# Fitting a minibinder to a loop on a DUF1330 protein

A protein loop offers an awkward mixture of greasy side chains, charges and exposed backbone. A binder has to cover the nonpolar parts without stranding polar groups that were content in water. Here a 78-residue helical minibinder faced such a loop on a bacterial DUF1330 domain-containing protein. All structures and binding changes were computed, and none was measured in the lab.

Target sequence: MSNEYEWATDPKWVQETMAGWDMSKPVGMLNLLKFRRYAKYASDTNELPCSGAEAYSRYAVLIKPMLDAIGAKVTHSEYLTMLGPPDEWDRAFIVRYEHASDLVNLTQNPDYHLVAPHRTAALADTRLVMMDFDDSGLF

Starting binder: SEEEAFQKALKKFKALVREVFNRAAEVVDPNDPEEVKTVDSFIKVSHAFFAPGGQTPELLEELLSLWSQLEEIIEKHQ

The binder's first two helices lay against the target loop around Y38, L48 and P49. Each mutant was made from the best design so far and compared with it. All substitutions are in the binder.

## R23K+W67Y

Neither R23 in helix 1 nor W67 in helix 3 made steady contact with the target. The variant behaved as an improved binder in the prediction, and both substitutions were kept.

The new side chains also stayed clear of the target, although binder R18 gained a contact with target N46. The contacts do not readily explain the gain.

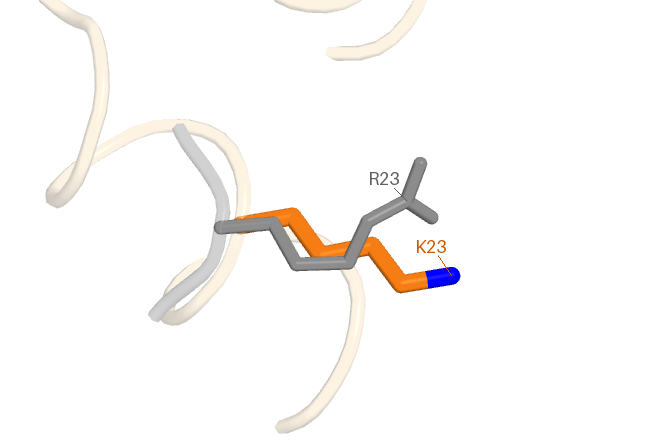
R23K, with no target residue near enough to draw; close-ups show the old side chain in gray, the new one in orange and target residues in blue. Only one of the repeated predictions is pictured each time, with dashes for its possible hydrogen bonds; some don't hold up in repeat predictions, and the text doesn't count them.

## F21Y+V36I

F21 in helix 1 rested against target Y38 and P49, while V36 in helix 2 only grazed target R37 and Y38. Next to the best design so far, this variant was predicted to bind far worse, and it was dropped.

Y21 kept its predecessor's contacts and hydrogen-bonded to the target backbone at A39 and C50. I36 pressed closer to R37 and Y38. New hydrogen bonds need not pay for the water they displace, though either substitution could have caused the loss.

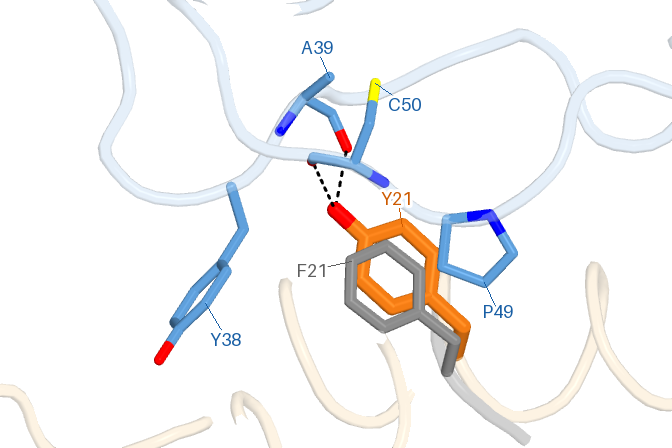
F21Y beside target Y38, A39, P49 and C50.

## F21Y+F42L

F21Y was next paired with a change at F42, a helix 2 residue that also lay against target P49. The pair was predicted to reduce affinity sharply and was discarded.

Y21 formed the same backbone hydrogen bonds and L42 still reached P49, but binder V17 lost touch with that proline. The nonpolar cluster around P49 may have loosened.

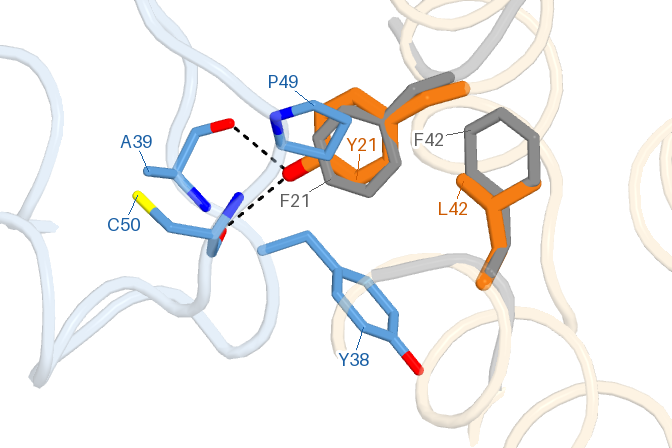
F21Y+F42L near target Y38, A39, P49 and C50.

## V39F

V39 in helix 2 sat against the ring of target Y38. V39F behaved as a compromised binder in the model, so valine stayed.

F39 still touched Y38, but the hydrogen bond from binder D40 to that tyrosine disappeared. The larger side chain probably disturbed the fit around the ring.

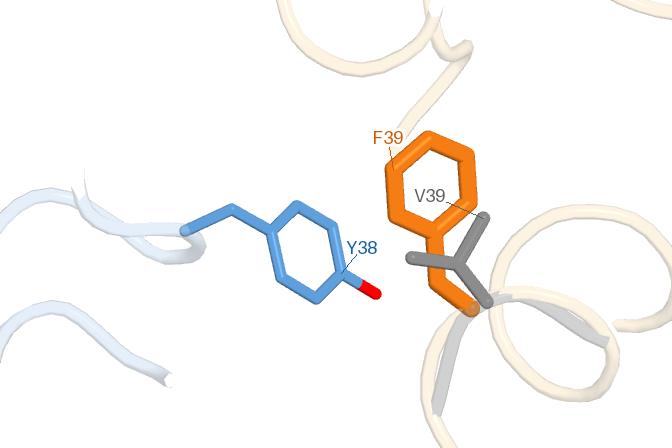
V39F next to target Y38.

## F21I

This mutant changed only F21, which spanned target Y38 and P49. Its predicted binding was far weaker than that of the best design so far, and it was set aside.

I21 reached P49 but not Y38. Binder F42 also lost P49, and binder I43 lost target C50. Hydrophobicity alone was apparently insufficient: a short, branched side chain could not stand in for a broad, flat ring.

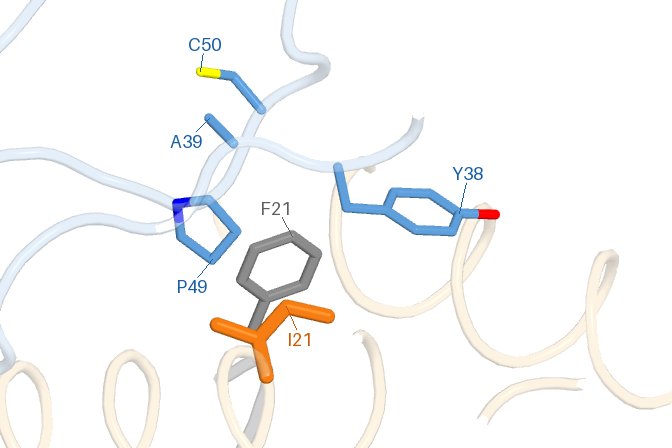
I21 from the F21I substitution, with target Y38, A39, P49 and C50.

## S46R+F50V

In helix 2, S46 lightly brushed target L48 and P49, and F50 leaned on L48. Together the substitutions were predicted to reduce affinity, and neither was kept.

R46 lay against both target residues, and V50 still touched L48. In helix 1, however, K14 lost L48, V17 lost P49, and R18 rearranged its contacts. The arginine may have crowded its neighbors, or the valine may have covered L48 less well.

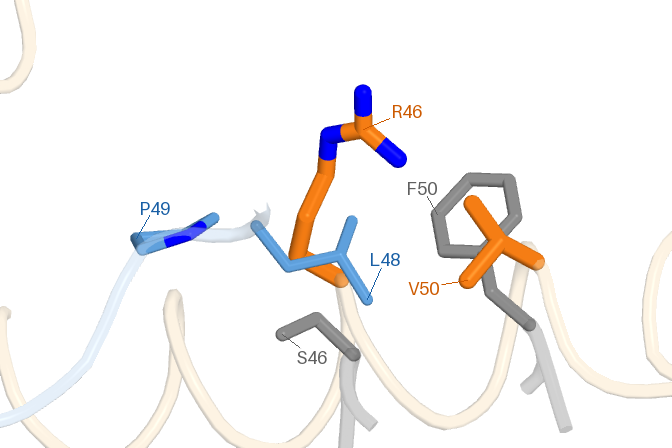
S46R+F50V facing target L48 and P49.

## F21Y+E26A

Here F21Y, at the contact with target Y38 and P49, came with a change at E26, a helix 1 residue salt-bridged to target K40. The variant behaved as a severely compromised binder in the model and was dropped.

Y21 again hydrogen-bonded to the backbone, but A26 made no steady contact and binder F42 lost P49. Tyrosine had now accompanied a large loss with three different partners. That suggested its hydroxyl suited this snug spot poorly, although F21Y was never tested alone.

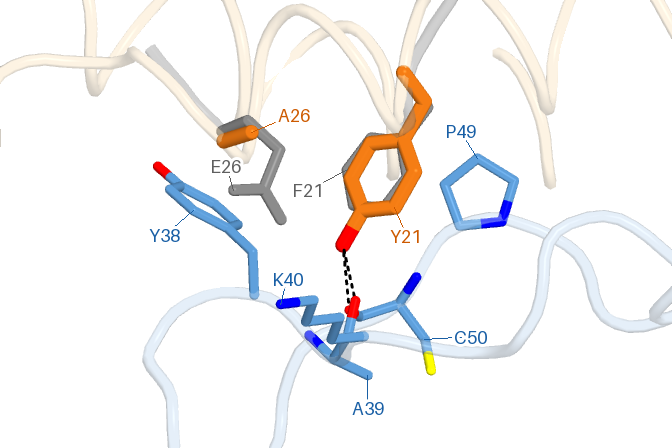
F21Y+E26A with target Y38, A39, K40, P49 and C50.

## P30Q+H47D

P30, in a binder loop, only skimmed target R37. H47 in helix 2 touched target L48 and hydrogen-bonded to the backbone of P49. The variant was predicted to bind about as well as the best design so far, which stayed in place.

D47 lost the hydrogen bond and hardly reached L48. Meanwhile, binder Q30 and V36 settled against target R37, and binder D40 formed a salt bridge with it. Gains at one end of the site may have offset losses at the other.

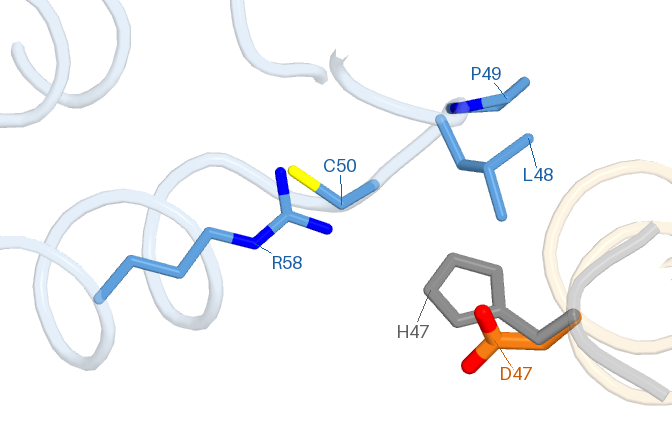
H47D near target L48, P49, C50 and R58.

## A15V+A25G

In helix 1, A15 had no steady target contact, while A25 touched target Y38. The pair was predicted to enhance affinity, and both substitutions were carried forward.

V15 and G25 made only glancing contacts, with target S43 and Y38 respectively. Elsewhere, binder E19 met target S43, E26 lay along K40, and S46 met P49. Removing the methyl group at position 25 may have let the helix settle closer, but neither substitution was isolated.

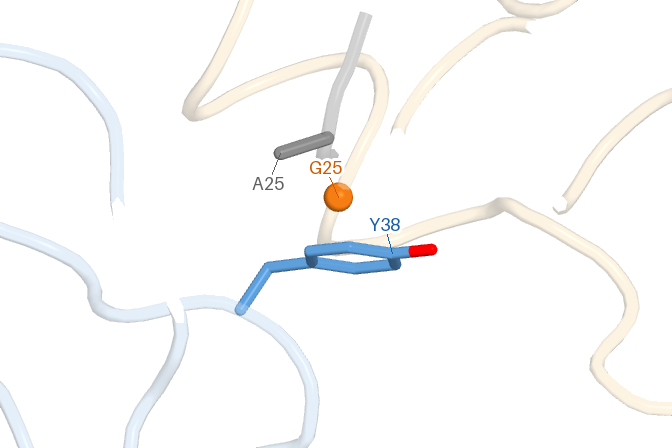
A25G beside target Y38.

## R18Q+S46R

R18 in helix 1 hydrogen-bonded to the target backbone at S43 and T45 and touched E47. Binder S46 rested on target P49. The variant behaved as a much poorer binder in the prediction and was not kept.

Q18 touched S43 and T45 without the hydrogen bonds. R46 reached L48 and P49, while binder K14 lost L48, and V17 and F42 lost P49. The K14 and V17 losses echoed the earlier S46R mutant, hinting at crowding by the arginine.

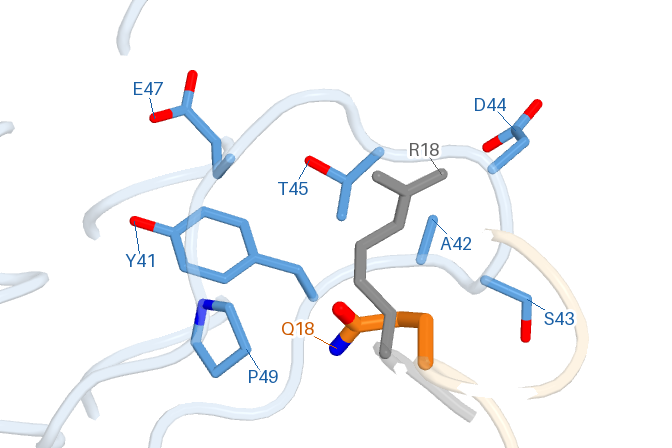
R18Q along target S43, T45, E47 and neighboring residues.

## V15A+N22H

V15 grazed target S43. N22, also in helix 1, lay against target K40 and hydrogen-bonded to the backbone of Y41. Next to the best design so far, this variant was predicted to bind much worse, and it was discarded.

A15 made no steady contact, and H22 only brushed Y41. The contacts from binder E19 and S46 also vanished. Histidine probably could not reproduce the compact amide's hydrogen bond, though reverting position 15 may have contributed.

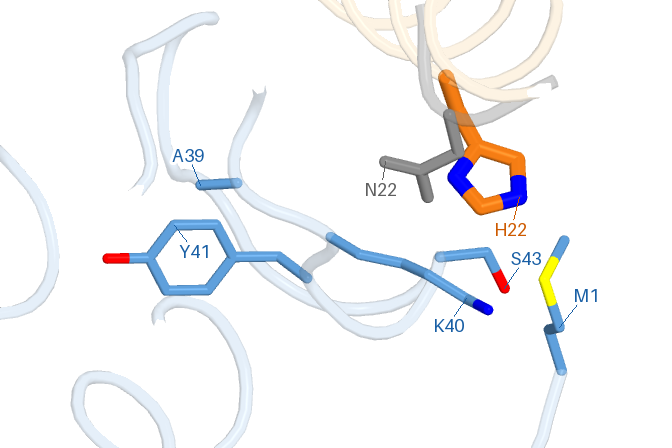
N22H near target A39, K40, Y41 and S43.

## R18Q

This mutant changed only R18, with its hydrogen bonds to the target backbone at S43 and T45. R18Q was predicted to enhance affinity and was carried forward.

Q18 gave up those bonds but stayed against both residues, and binder V15 moved into fuller contact with S43. A shorter, neutral side chain may fit this bend more easily. The result also pointed to S46R as the source of the large loss in R18Q+S46R.

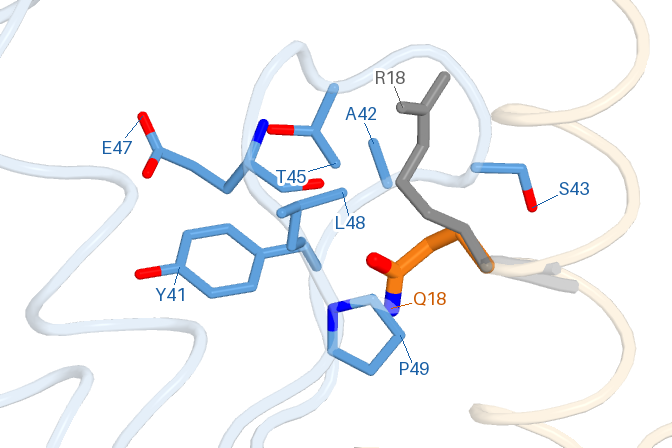
R18Q among target residues including Y41, S43, T45 and E47.

## G25L+V36I

Binder G25 lay just within reach of target Y38, and binder V36 grazed target R37 and Y38. The variant behaved as a weaker binder in the model and was dropped.

L25 contacted Y38 and I36 contacted R37. However, binder E26 lost its salt bridge to target R36, and Q18 shifted from target T45 toward P49. Added bulk may have displaced helix 1, though the two substitutions could not be separated.

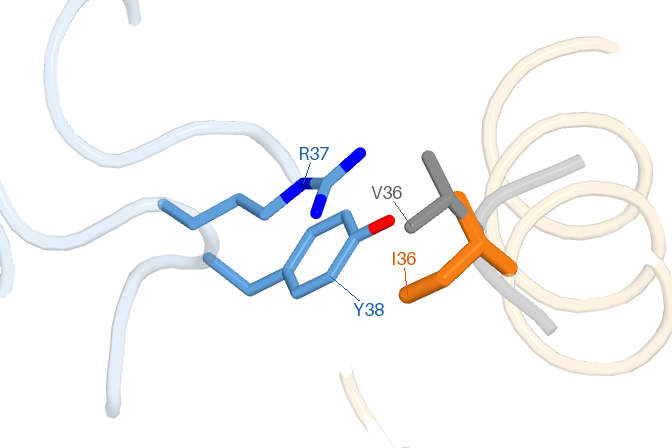
V36I beside target R37 and Y38.

## F21K

F21 now touched target Y38, P49 and C50. Lysine in its place was predicted to bind far worse, so phenylalanine stayed.

K21 hydrogen-bonded to the backbone of target A39 but kept only P49 of the ring's partners, and binder F42 lost P49. Burying a charge while giving up the ring's broad surface was probably costly.

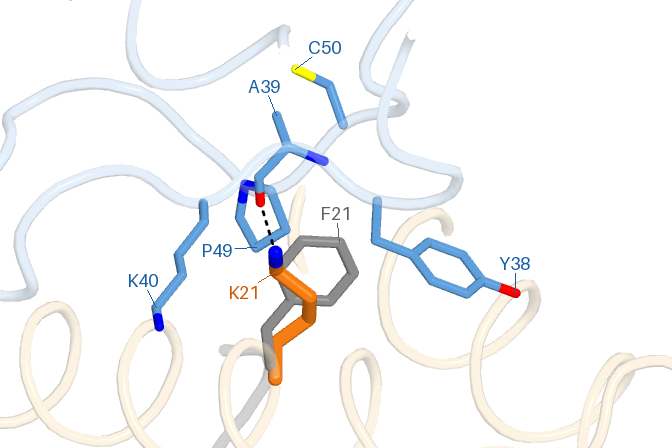
F21K with target Y38, A39, K40, P49 and C50.

## I43V+S46E

In helix 2, I43 spanned target Y38, P49 and C50, while S46 lay at the fringe of L48 and P49. The pair was predicted to reduce affinity greatly and was not adopted.

V43 and E46 each touched only P49, which binder V17 and F42 both lost. Valine may have left a gap. Glutamate, like arginine before it, may also have been too large and polar for position 46.

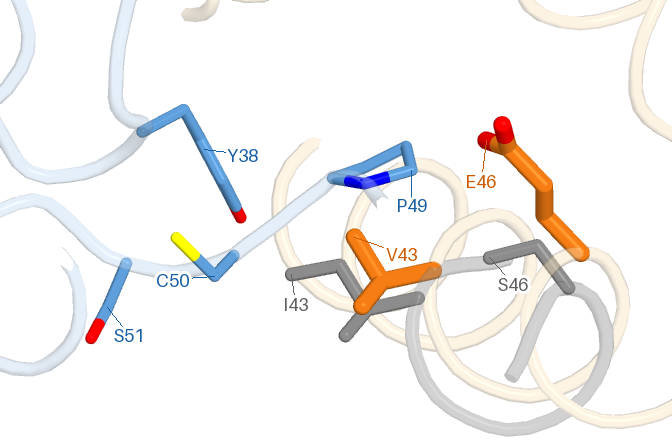
I43V+S46E near target Y38, P49, C50 and S51.

## F50L

F50 covered target L48 from helix 2. F50L behaved as an equivalent binder in the prediction and did not replace the best design so far.

L50 kept the contact, although binder K14 lost L48 and F42 lost P49. Leucine apparently supplied enough nonpolar surface at this edge.

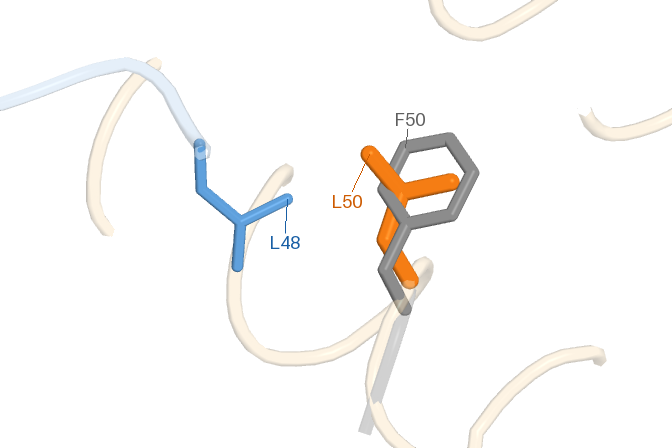
F50L against target L48.

## The resulting design

The best design overall carried A15V+R18Q+R23K+A25G+W67Y. It was predicted to bind far better than the start, with a confidently modelled interface.

Final binder: SEEEAFQKALKKFKVLVQEVFNKAGEVVDPNDPEEVKTVDSFIKVSHAFFAPGGQTPELLEELLSLYSQLEEIIEKHQ

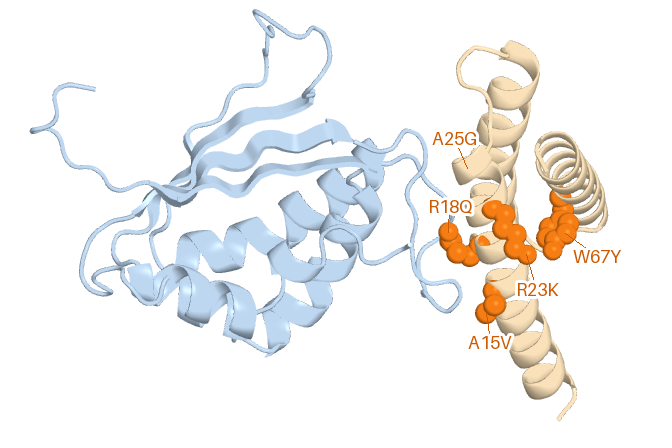
The whole final complex, with the target pale blue, the binder pale orange and side chains that differ from the start as orange spheres.

## What this target wants

The predictions favor a close nonpolar fit around target Y38, L48, P49 and C50. Binder F21 was central, and every mutant that replaced it fared far worse. Binder V17, V39, F42 and I43 completed the cluster, while position 50 accepted phenylalanine or leucine.

Around that core, they favor retaining binder N22 against the backbone of target Y41, E26 near target R36 and K40, and D40 beside Y38. Glutamine was preferred to arginine at binder position 18, and valine at 15 with glycine at 25 helped as a pair. H47 could be traded away, at least alongside P30Q.

The models argue against polar groups at binder position 21, an aromatic ring at 39, long charged side chains at 46 and, less certainly, bulk at 25 or 36. Extra hydrogen bonds did not rescue mutants that disturbed the fit around target Y38 and P49.